Side-chain swaps in an antibody Fv against an Aeromonas needle subunit

The target is the EscF/YscF/HrpA family major subunit of the type III secretion needle from Aeromonas: MDNVKALLNTSVADAKSSLECLLMSNPQQALDDAQLAVDFINQYGQAINQKSRMAMLATIVSKARKRLVK

The starting Fv, with its heavy and light variable domains: VH: QVQLVQSGAEVKKPGASVKVSCKASGYTFTHFAMHWVRQAPGQGLEWMGRINPLDGDTKYAPRLQDRVTMTRDTSTSTVYMELSSLRSEDTAVYYCARLLLNKYGAYWGQGTTVTVSS VL: DVVMTQSPLSLPVTLGQPASISCKSSQSLVDVLDVNRLHWFQQRPGQSPRRLIYKASNRDSGVPDRFSGSGSGTDFTLKISRVEAEDVGVYYCMQNIQQPYTFGQGTRLEIK

Structure prediction before any mutation:
């Protein structure tokens, strides 16, 4: 089971914690993982039922982009 | 290698139904939605709907939702699309596709020609 | 439904010359991640579609670098810097911001 499936199958709080750790060590990987998690949610039309997870993932993407620019 | 292999060509009369199969291999079947797209002769592409192979959840294009049914068999990694009350305008090539549109790629079956003629 | 409009619908091009295909959507294709959910497919004669570009500007594996995608929001462009004989076919844009997914009408590229 890959890391992105884990982000979808754990609580929003646990997924956030994992991605924030990854942001510190590998912001490109955090960006890639968060984007792929969004793609998985969207392929099933689940975005409205996963508002908190989508918001968390969007925050991670924003933070990762800022770190990668610098 | 991801492969999507579809059932063979079909010739049907108006009013009949057709059921096209799509067997997936080379990936975890339940992790990716399967979509159906059709293309009438000389025409563009039309999205028909998708199925989540994990739980069988479906979403259909509104134009087709009263005539299309998608199912899957997880034991054979196979998705089925059934179109009922066929009309001549349903003559098309029907494709199954994995359309997770990221770095994992998009994969299409070889297409199944369905001909509806009186 | 999101309407996707391509132009031109027919595109005769001289070998070695550039080609440009426009795709416009009836609404923004930008998602909550600021990603343009617009994709380009190529369909060569007699073949299934093949993805060329995903998320507006990312080339798929094995796609030559003469293909590029650009644009954002509602206006997108596919460019071929130097057309080759193997580029003959129909090109489609597709959106996946919402279901039903919708395609442009297609642009038929031919060598004149």
């Amino acid at each position: 089971m890959d890391n992105v499936k884990a982000l979808l199958n754990t609580s929003v709080a646990d997924a956030k914690s994992s991605l924030e750790c990854l942001l510190m060590s590998n912001p490109q990987q955090a960006l890639d993982d968060a984007q792929l998690a969004v793609d998985f949610i969207n392929q099933y039309g689940q975005a409205i039922n996963q508002k908190s997870r989508m918001a968390m993932l969007a925050t991670i993407v924003s933070k990762a982009r800022k770190r990668l620019v610098k | 290698q991801v492969q999507l292999v579809q059932s063979g060509a079909e010739v049907k009369k108006p009013g009949a139904s057709v059921k096209v199969s799509c067997k997936a291999s080379g990936y975890t079947f339940t992790h990716f939605a399967m979509h159906w797209v059709r293309q009438a002769p000389g025409q563009g592409l039309e999205w028909m709907g998708r199925i989540n192979p994990l739980d069988g959840d479906t979403k259909y294009a509104p134009r087709l939702q009263d005539r299309v049914t998608m199912t899957r068999d997880t034991s054979t990694s196979t998705v089925y699309m059934e179109l009922s009350s066929l009309r001549s305008e349903d003559t098309a090539v029907y494709y199954c596709a994995r359309l997770l549109l990221n770095k994992y790629g998009a994969y299409w079956g070889q297409g199944t020609t369905v001909t509806v003629s009186s | 439904d999101v309407v996707m409009t391509q132009s031109p619908l027919s595109l005769p091009v001289t070998l070695g010359q550039p080609a440009s295909i426009s795709c416009k959507s009836s609404q923004s294709l930008v998602d909550v991640l600021d990603v343009n959910r617009l994709h380009w497919f190529q369909q060569r004669p007699g073949q299934s579609p093949r993805r060329l570009i995903y998320k507006a500007s990312n080339r798929d594996s094995g796609v030559p670098d003469r293909f590029s995608g650009s644009g954002s929001g509602t206006d997108f462009t596919l460019k071929i810097s130097r057309v080759e004989a193997e580029d003959v076919g129909v090109y489609y844009c597709m959106q996946n911001i919402q279901q039903p997914y919708t395609f442009g009408q297609g642009t038929r590229l031919e060598i004149k």

The site centres on the target's helical stretch from Q35 to Y44. The heavy chain covers target L36, D39, F40, Q43 and Y44 and reaches K5. The light chain brings two basic residues to target D39 and sets a leucine against Q35, V38, A58 and V61. Numbering runs sequentially along each chain, without an antibody scheme, and binder residues are labelled heavy or light. All structures and binding changes here are computed predictions, not measurements. Each round makes one swap in the parent sequence, meaning the best design so far.

1. Predicted binding after light R37->Y is reduced. In the parent sequence this CDR-L1 arginine forms a salt bridge with target D39. Tyrosine removes the charge and puts a broad, rigid ring in its place, but the variant cannot be placed reliably on the target, so there are no contacts to tell us which matters.

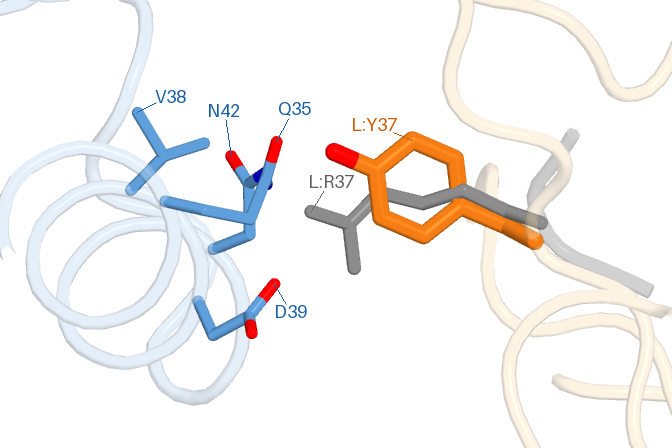
Light R37->Y near target Q35, V38, D39 and N42, with the old side chain gray, the new one orange and the target residues blue. Dashes in these pictures mark polar contacts in a single prediction; the discussion ignores those that don't recur across predictions.

2. With heavy A33->Y, the modelled hold on the target is looser. The CDR-H1 alanine lies against target Q43 and Y44 and hydrogen bonds to both through its backbone. The tyrosine variant gives no trustworthy structure, though such a close main-chain approach probably leaves little room for a ring.

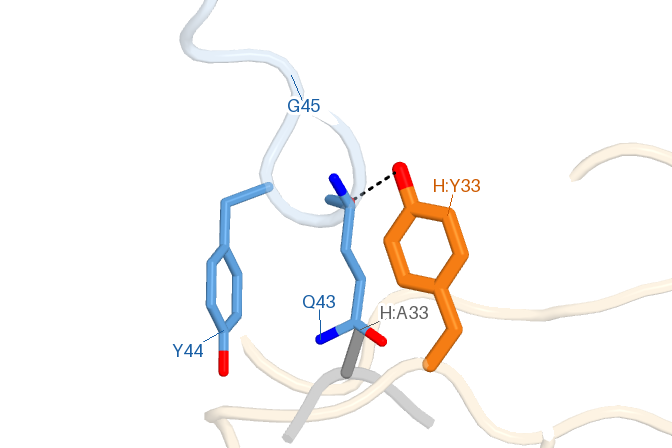
Heavy A33->Y beside target Q43, Y44 and G45.

3. The light R37->H swap is about neutral for predicted affinity, so the arginine stays. Histidine gives up the salt bridge to target D39 and only grazes N42, while light L33 loses touch with target Q35. That bridge appears dispensable, perhaps because light K55 also pairs with D39. Lost charge alone is therefore unlikely to explain the tyrosine result, and ring size may matter more.

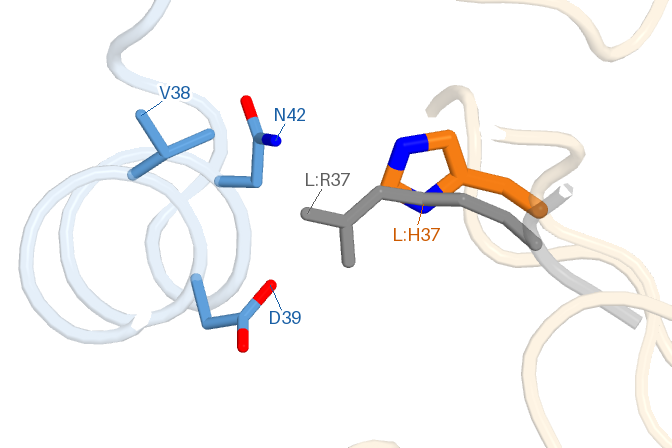
Light R37->H with target V38, D39 and N42.

4. Placed in the parent sequence, heavy L100->F leaves computed binding much the same and is not kept. This CDR-H3 leucine rests on target D39, F40 and Q43. Phenylalanine holds those contacts and extends to L36, with no evident return on the added surface.

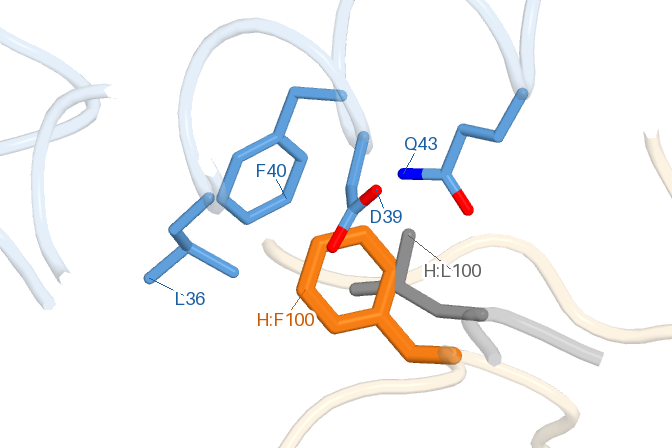
Heavy L100->F with target L36, D39, F40 and Q43.

5. Predicted binding improves after light L33->I, and the swap enters the parent sequence. At this CDR-L1 position both residues sit against target Q35, V38, A58 and V61, with a backbone hydrogen bond to R65. The unchanged contacts do not explain the gain. Isoleucine branches closer to the main chain, so it may fit this largely nonpolar patch better or steady the loop.

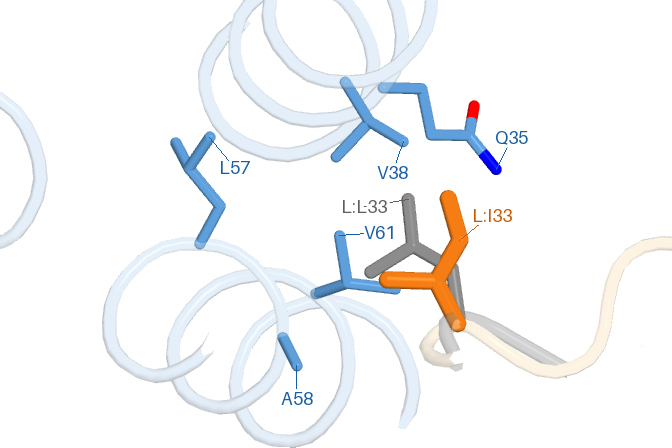
Light L33->I among target Q35, V38, L57, A58 and V61.

6. Heavy L54->E tightens the modelled hold and is carried forward. The CDR-H2 leucine has no consistent contact with the target, whereas glutamate just reaches target K5. Replacing an idle hydrophobic group with an acid near a lysine plausibly helps through charge attraction. Light Y101 also gains a hydrogen bond to the backbone of target N42, so the benefit may not be wholly local.

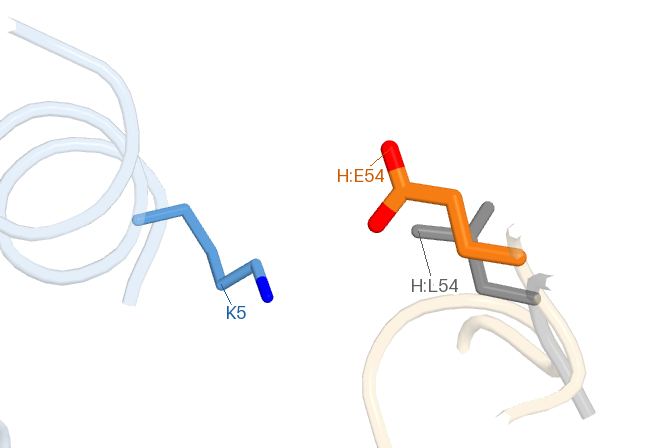
Heavy L54->E and target K5.

7. The heavy N102->Y swap reduces predicted affinity. In the current parent sequence this CDR-H3 asparagine hydrogen bonds to target D39, and tyrosine merely leans on that residue. The neighbours shift too: heavy L101 moves onto target D39, F40 and Q43, heavy L100 loses D39 and F40, and light Q99 loses a hydrogen bond to the Q43 backbone. The new packing apparently cannot repay what it displaces.

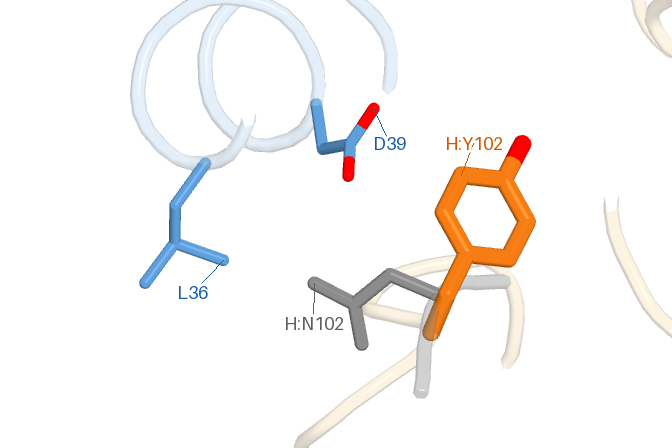
Heavy N102->Y beside target L36 and D39.

8. Introduced into the parent sequence, heavy N102->L impairs computed binding. Leucine is close to asparagine in size, but its side chain cannot hydrogen bond and only brushes target D39. Heavy L100 loses target D39 and Q43, while light V32 picks up M54. Together with the tyrosine result, this suggests that the target's carboxylate is best served here by a compact hydrogen bond donor.

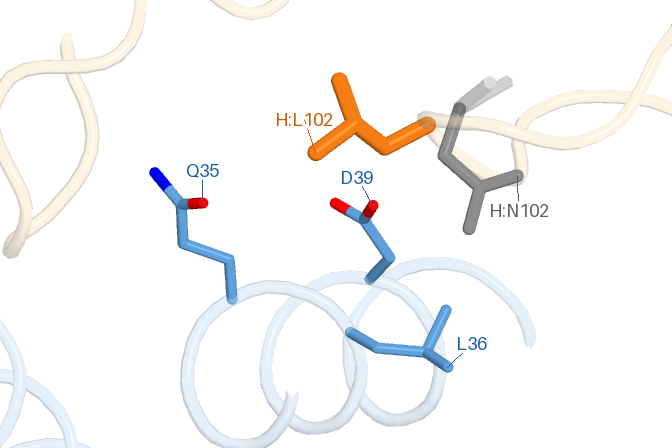
Heavy N102->L with target Q35, L36 and D39.

9. Predicted binding after light Y101->N is essentially unchanged, and the parent sequence stands. The CDR-L3 tyrosine hydrogen bonds to the backbone of target N42, while the shorter asparagine makes no lasting contact. That bond seems to be worth little, as often happens when water can satisfy the same groups.

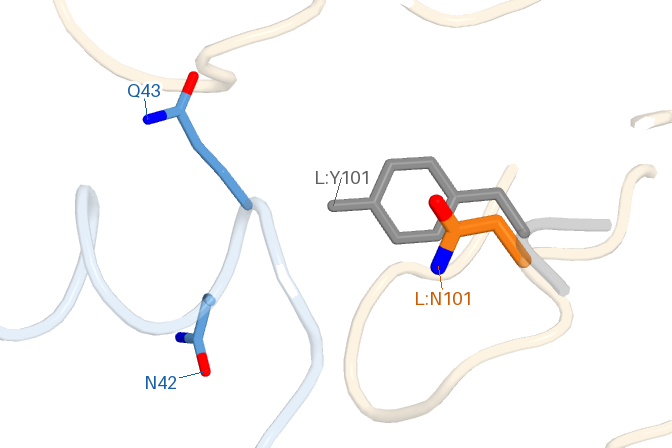
Light Y101->N near target N42 and Q43.

10. With light Y101->W the modelled hold is tighter, and tryptophan joins the parent sequence. It trades the bond to the target N42 backbone for packing against Q43. In CDR-H2, heavy D57 also gains a hydrogen bond to target Q46, and heavy K59 gains one to the G45 backbone. The broad indole may seat the end of the helix so that the following loop meets the heavy chain.

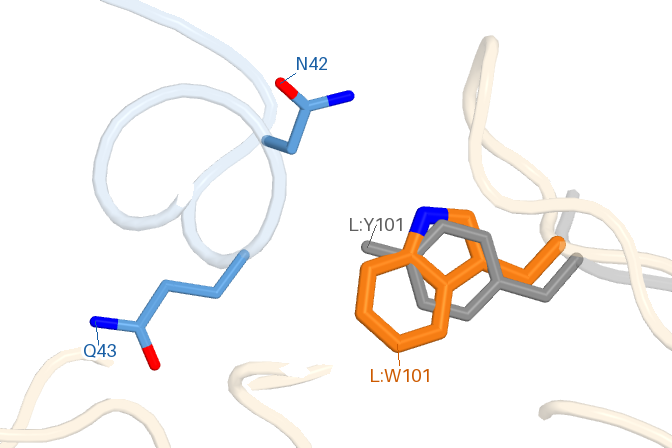
Light Y101->W near target N42 and Q43.

11. The heavy L100->F swap, made in this newer parent sequence, lowers predicted affinity. As in round 4, the ring adds target L36 to leucine's contacts with D39, F40 and Q43. Heavy H31 also gains a hydrogen bond to target D2, and heavy Y104 meets M1. These additions do not explain a loss, but the comparison shows that a swap tolerated in one background can cost something in another.

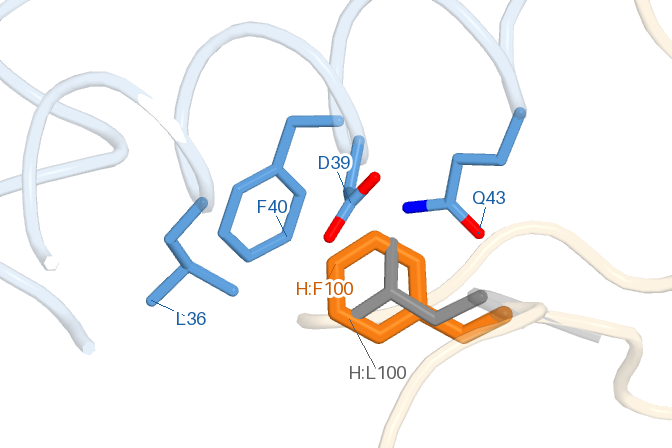
Heavy L100->F among target L36, D39, F40 and Q43.

12. Put into the parent sequence, light W101->Q weakens computed binding. Where tryptophan lies against target Q43, glutamine only skims N42 and Q43, and a new contact between heavy H31 and target M1 does not make up the difference. This supports the idea that the position benefits more from a broad packing surface than from polar groups.

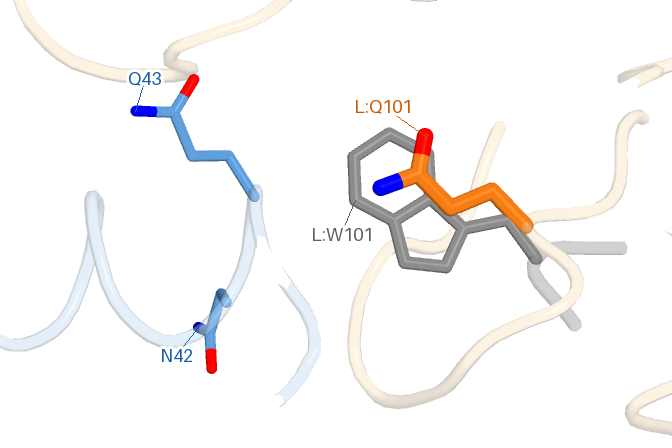
Light W101->Q beside target N42 and Q43.

13. Predicted binding after heavy H35->Y is reduced. Histidine and tyrosine at this CDR-H1 position both touch target Q43 and hydrogen bond to its backbone, so the visible differences lie elsewhere. Heavy N102 gains packing with target D39, but heavy E54 loses the salt bridge it now makes with K5, and heavy D57 and K59 lose their bonds to target Q46 and G45. The larger ring may nudge the target away from CDR-H2.

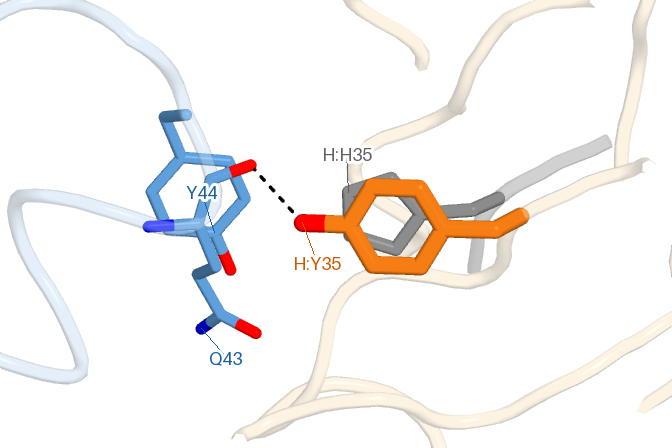
Heavy H35->Y with target Q43 and Y44.

14. Heavy D57->N makes the modelled hold neither appreciably tighter nor looser, so aspartate is retained. Both side chains hydrogen bond to target Q46. A glutamine amide can partner either an acid or another amide, which suggests that the charge at this position is unimportant.

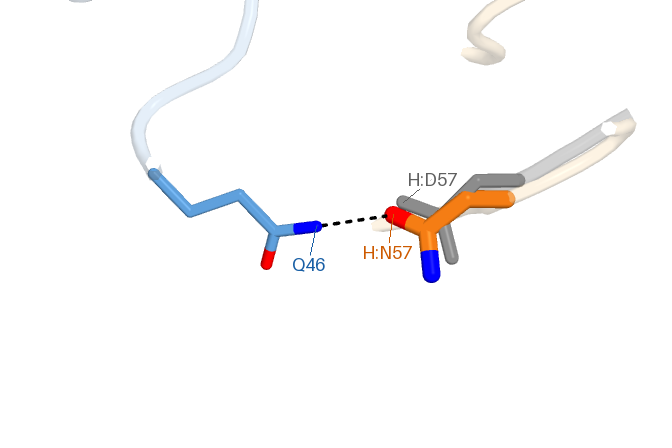
Heavy D57->N and target Q46.

15. The heavy A33->S swap reduces predicted affinity. Serine keeps alanine's backbone hydrogen bond and packing with target Q43 but loses the contact with Y44. A hydroxyl may be awkward to bury in this close space. With tyrosine also unfavourable, the position seems to need something both small and nonpolar.

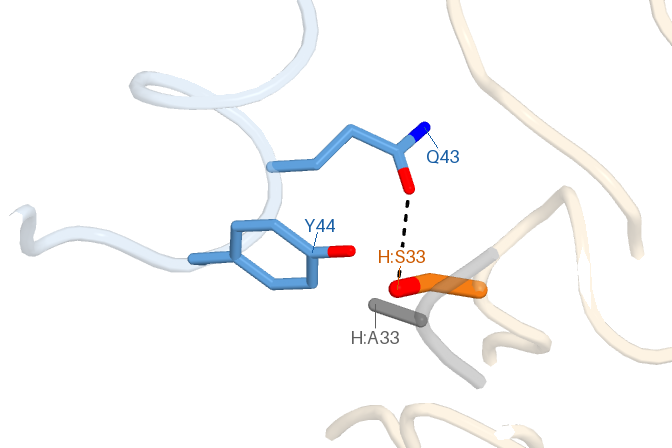
Heavy A33->S beside target Q43 and Y44.

16. In the parent sequence, heavy L100->Q impairs computed binding. Of leucine's contacts with target D39, F40 and Q43, glutamine keeps only F40. Heavy H35 and R50 gain hydrogen bonds to target Q43, and heavy H31 touches M1, but the bonds from heavy H31, A33 and D57 to target Y44, Q43 and Q46, respectively, disappear. Since phenylalanine brings no gain either, leucine probably offers a suitable size as well as a nonpolar surface.

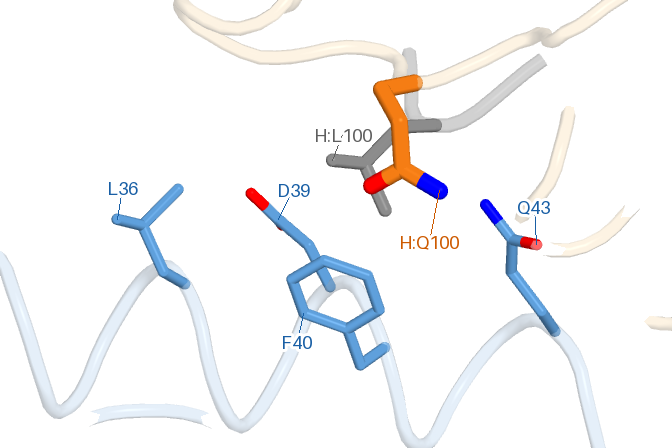
Heavy L100->Q with target L36, D39, F40 and Q43.

17. Predicted binding after light I33->W falls sharply. Isoleucine fits against target Q35, V38, A58 and V61 while its backbone bonds to R65. No dependable arrangement emerges for the tryptophan complex, so it is only an inference that the indole is too large for this patch.

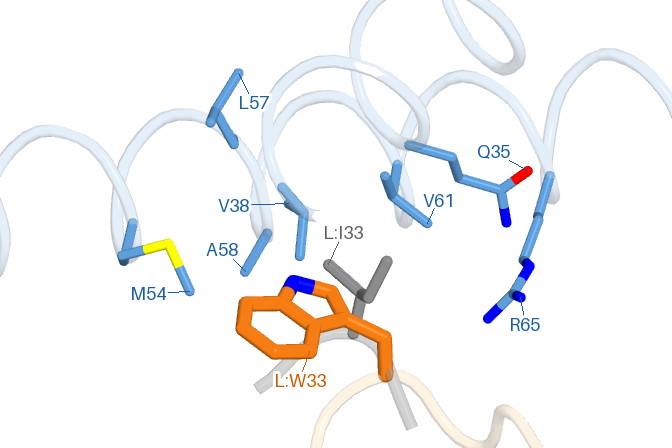
Light I33->W among target Q35, V38, M54, L57, A58, V61 and R65.

18. With light I33->E, the modelled hold is far looser. The backbone bond to target R65 survives, but glutamate retains only V38 from isoleucine's packing partners, giving up Q35, A58 and V61. Farther off, heavy F32 loses target M1, and heavy D57 and K59 lose their bonds to target Q46 and G45. A carboxylate is costly to strip of water against a nonpolar surface, and the mismatch appears to unsettle the wider interface.

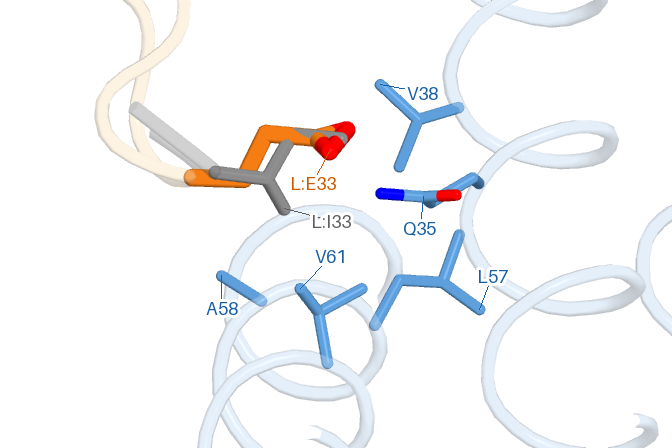
Light I33->E among target Q35, V38, L57, A58 and V61.

The best design overall is the parent sequence from round 10, carrying light L33->I / heavy L54->E / light Y101->W. It is predicted to bind far better than the starting Fv, and its interface is modelled with confidence.

Its sequence: VH: QVQLVQSGAEVKKPGASVKVSCKASGYTFTHFAMHWVRQAPGQGLEWMGRINPEDGDTKYAPRLQDRVTMTRDTSTSTVYMELSSLRSEDTAVYYCARLLLNKYGAYWGQGTTVTVSS VL: DVVMTQSPLSLPVTLGQPASISCKSSQSLVDVIDVNRLHWFQQRPGQSPRRLIYKASNRDSGVPDRFSGSGSGTDFTLKISRVEAEDVGVYYCMQNIQQPWTFGQGTRLEIK

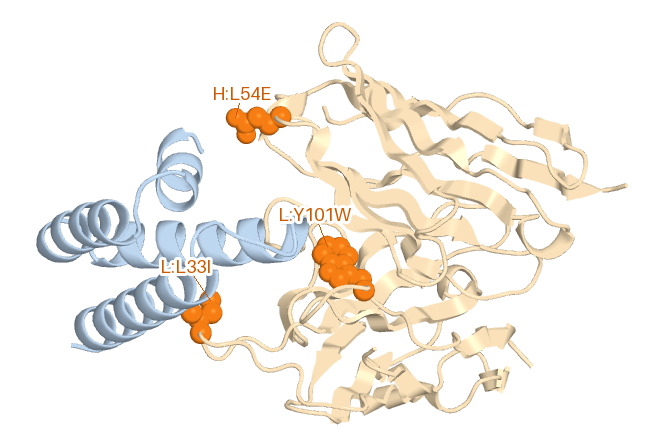
The whole final complex, with the target pale blue, the binder pale orange and the side chains that differ from the start as orange spheres.

For this target, the predictions favour medium-sized aliphatic side chains at two anchors: isoleucine at light 33, against target Q35, V38, A58 and V61, and leucine at heavy 100, across target D39, F40 and Q43. Around target Q43 and Y44 they favour a close fit, with alanine at heavy 33, histidine at heavy 35 and the broad face of tryptophan at light 101.

Among the polar contacts, they favour an acid at heavy 54 facing target K5 and asparagine at heavy 102 bonding to target D39. Light R37 and K55 also pair with D39, although histidine is tolerated at light 37 in the starting background. Either aspartate or asparagine at heavy 57 can serve target Q46.

The changes to avoid most, on these predictions, are great bulk or a negative charge at light 33. Tyrosine is disfavoured at heavy 33, 35 and 102 and at light 37, as is leucine at heavy 102 or a polar replacement for heavy A33, heavy L100 or light W101. Extra contacts alone, like those of phenylalanine at heavy 100, are no reason to expect tighter binding.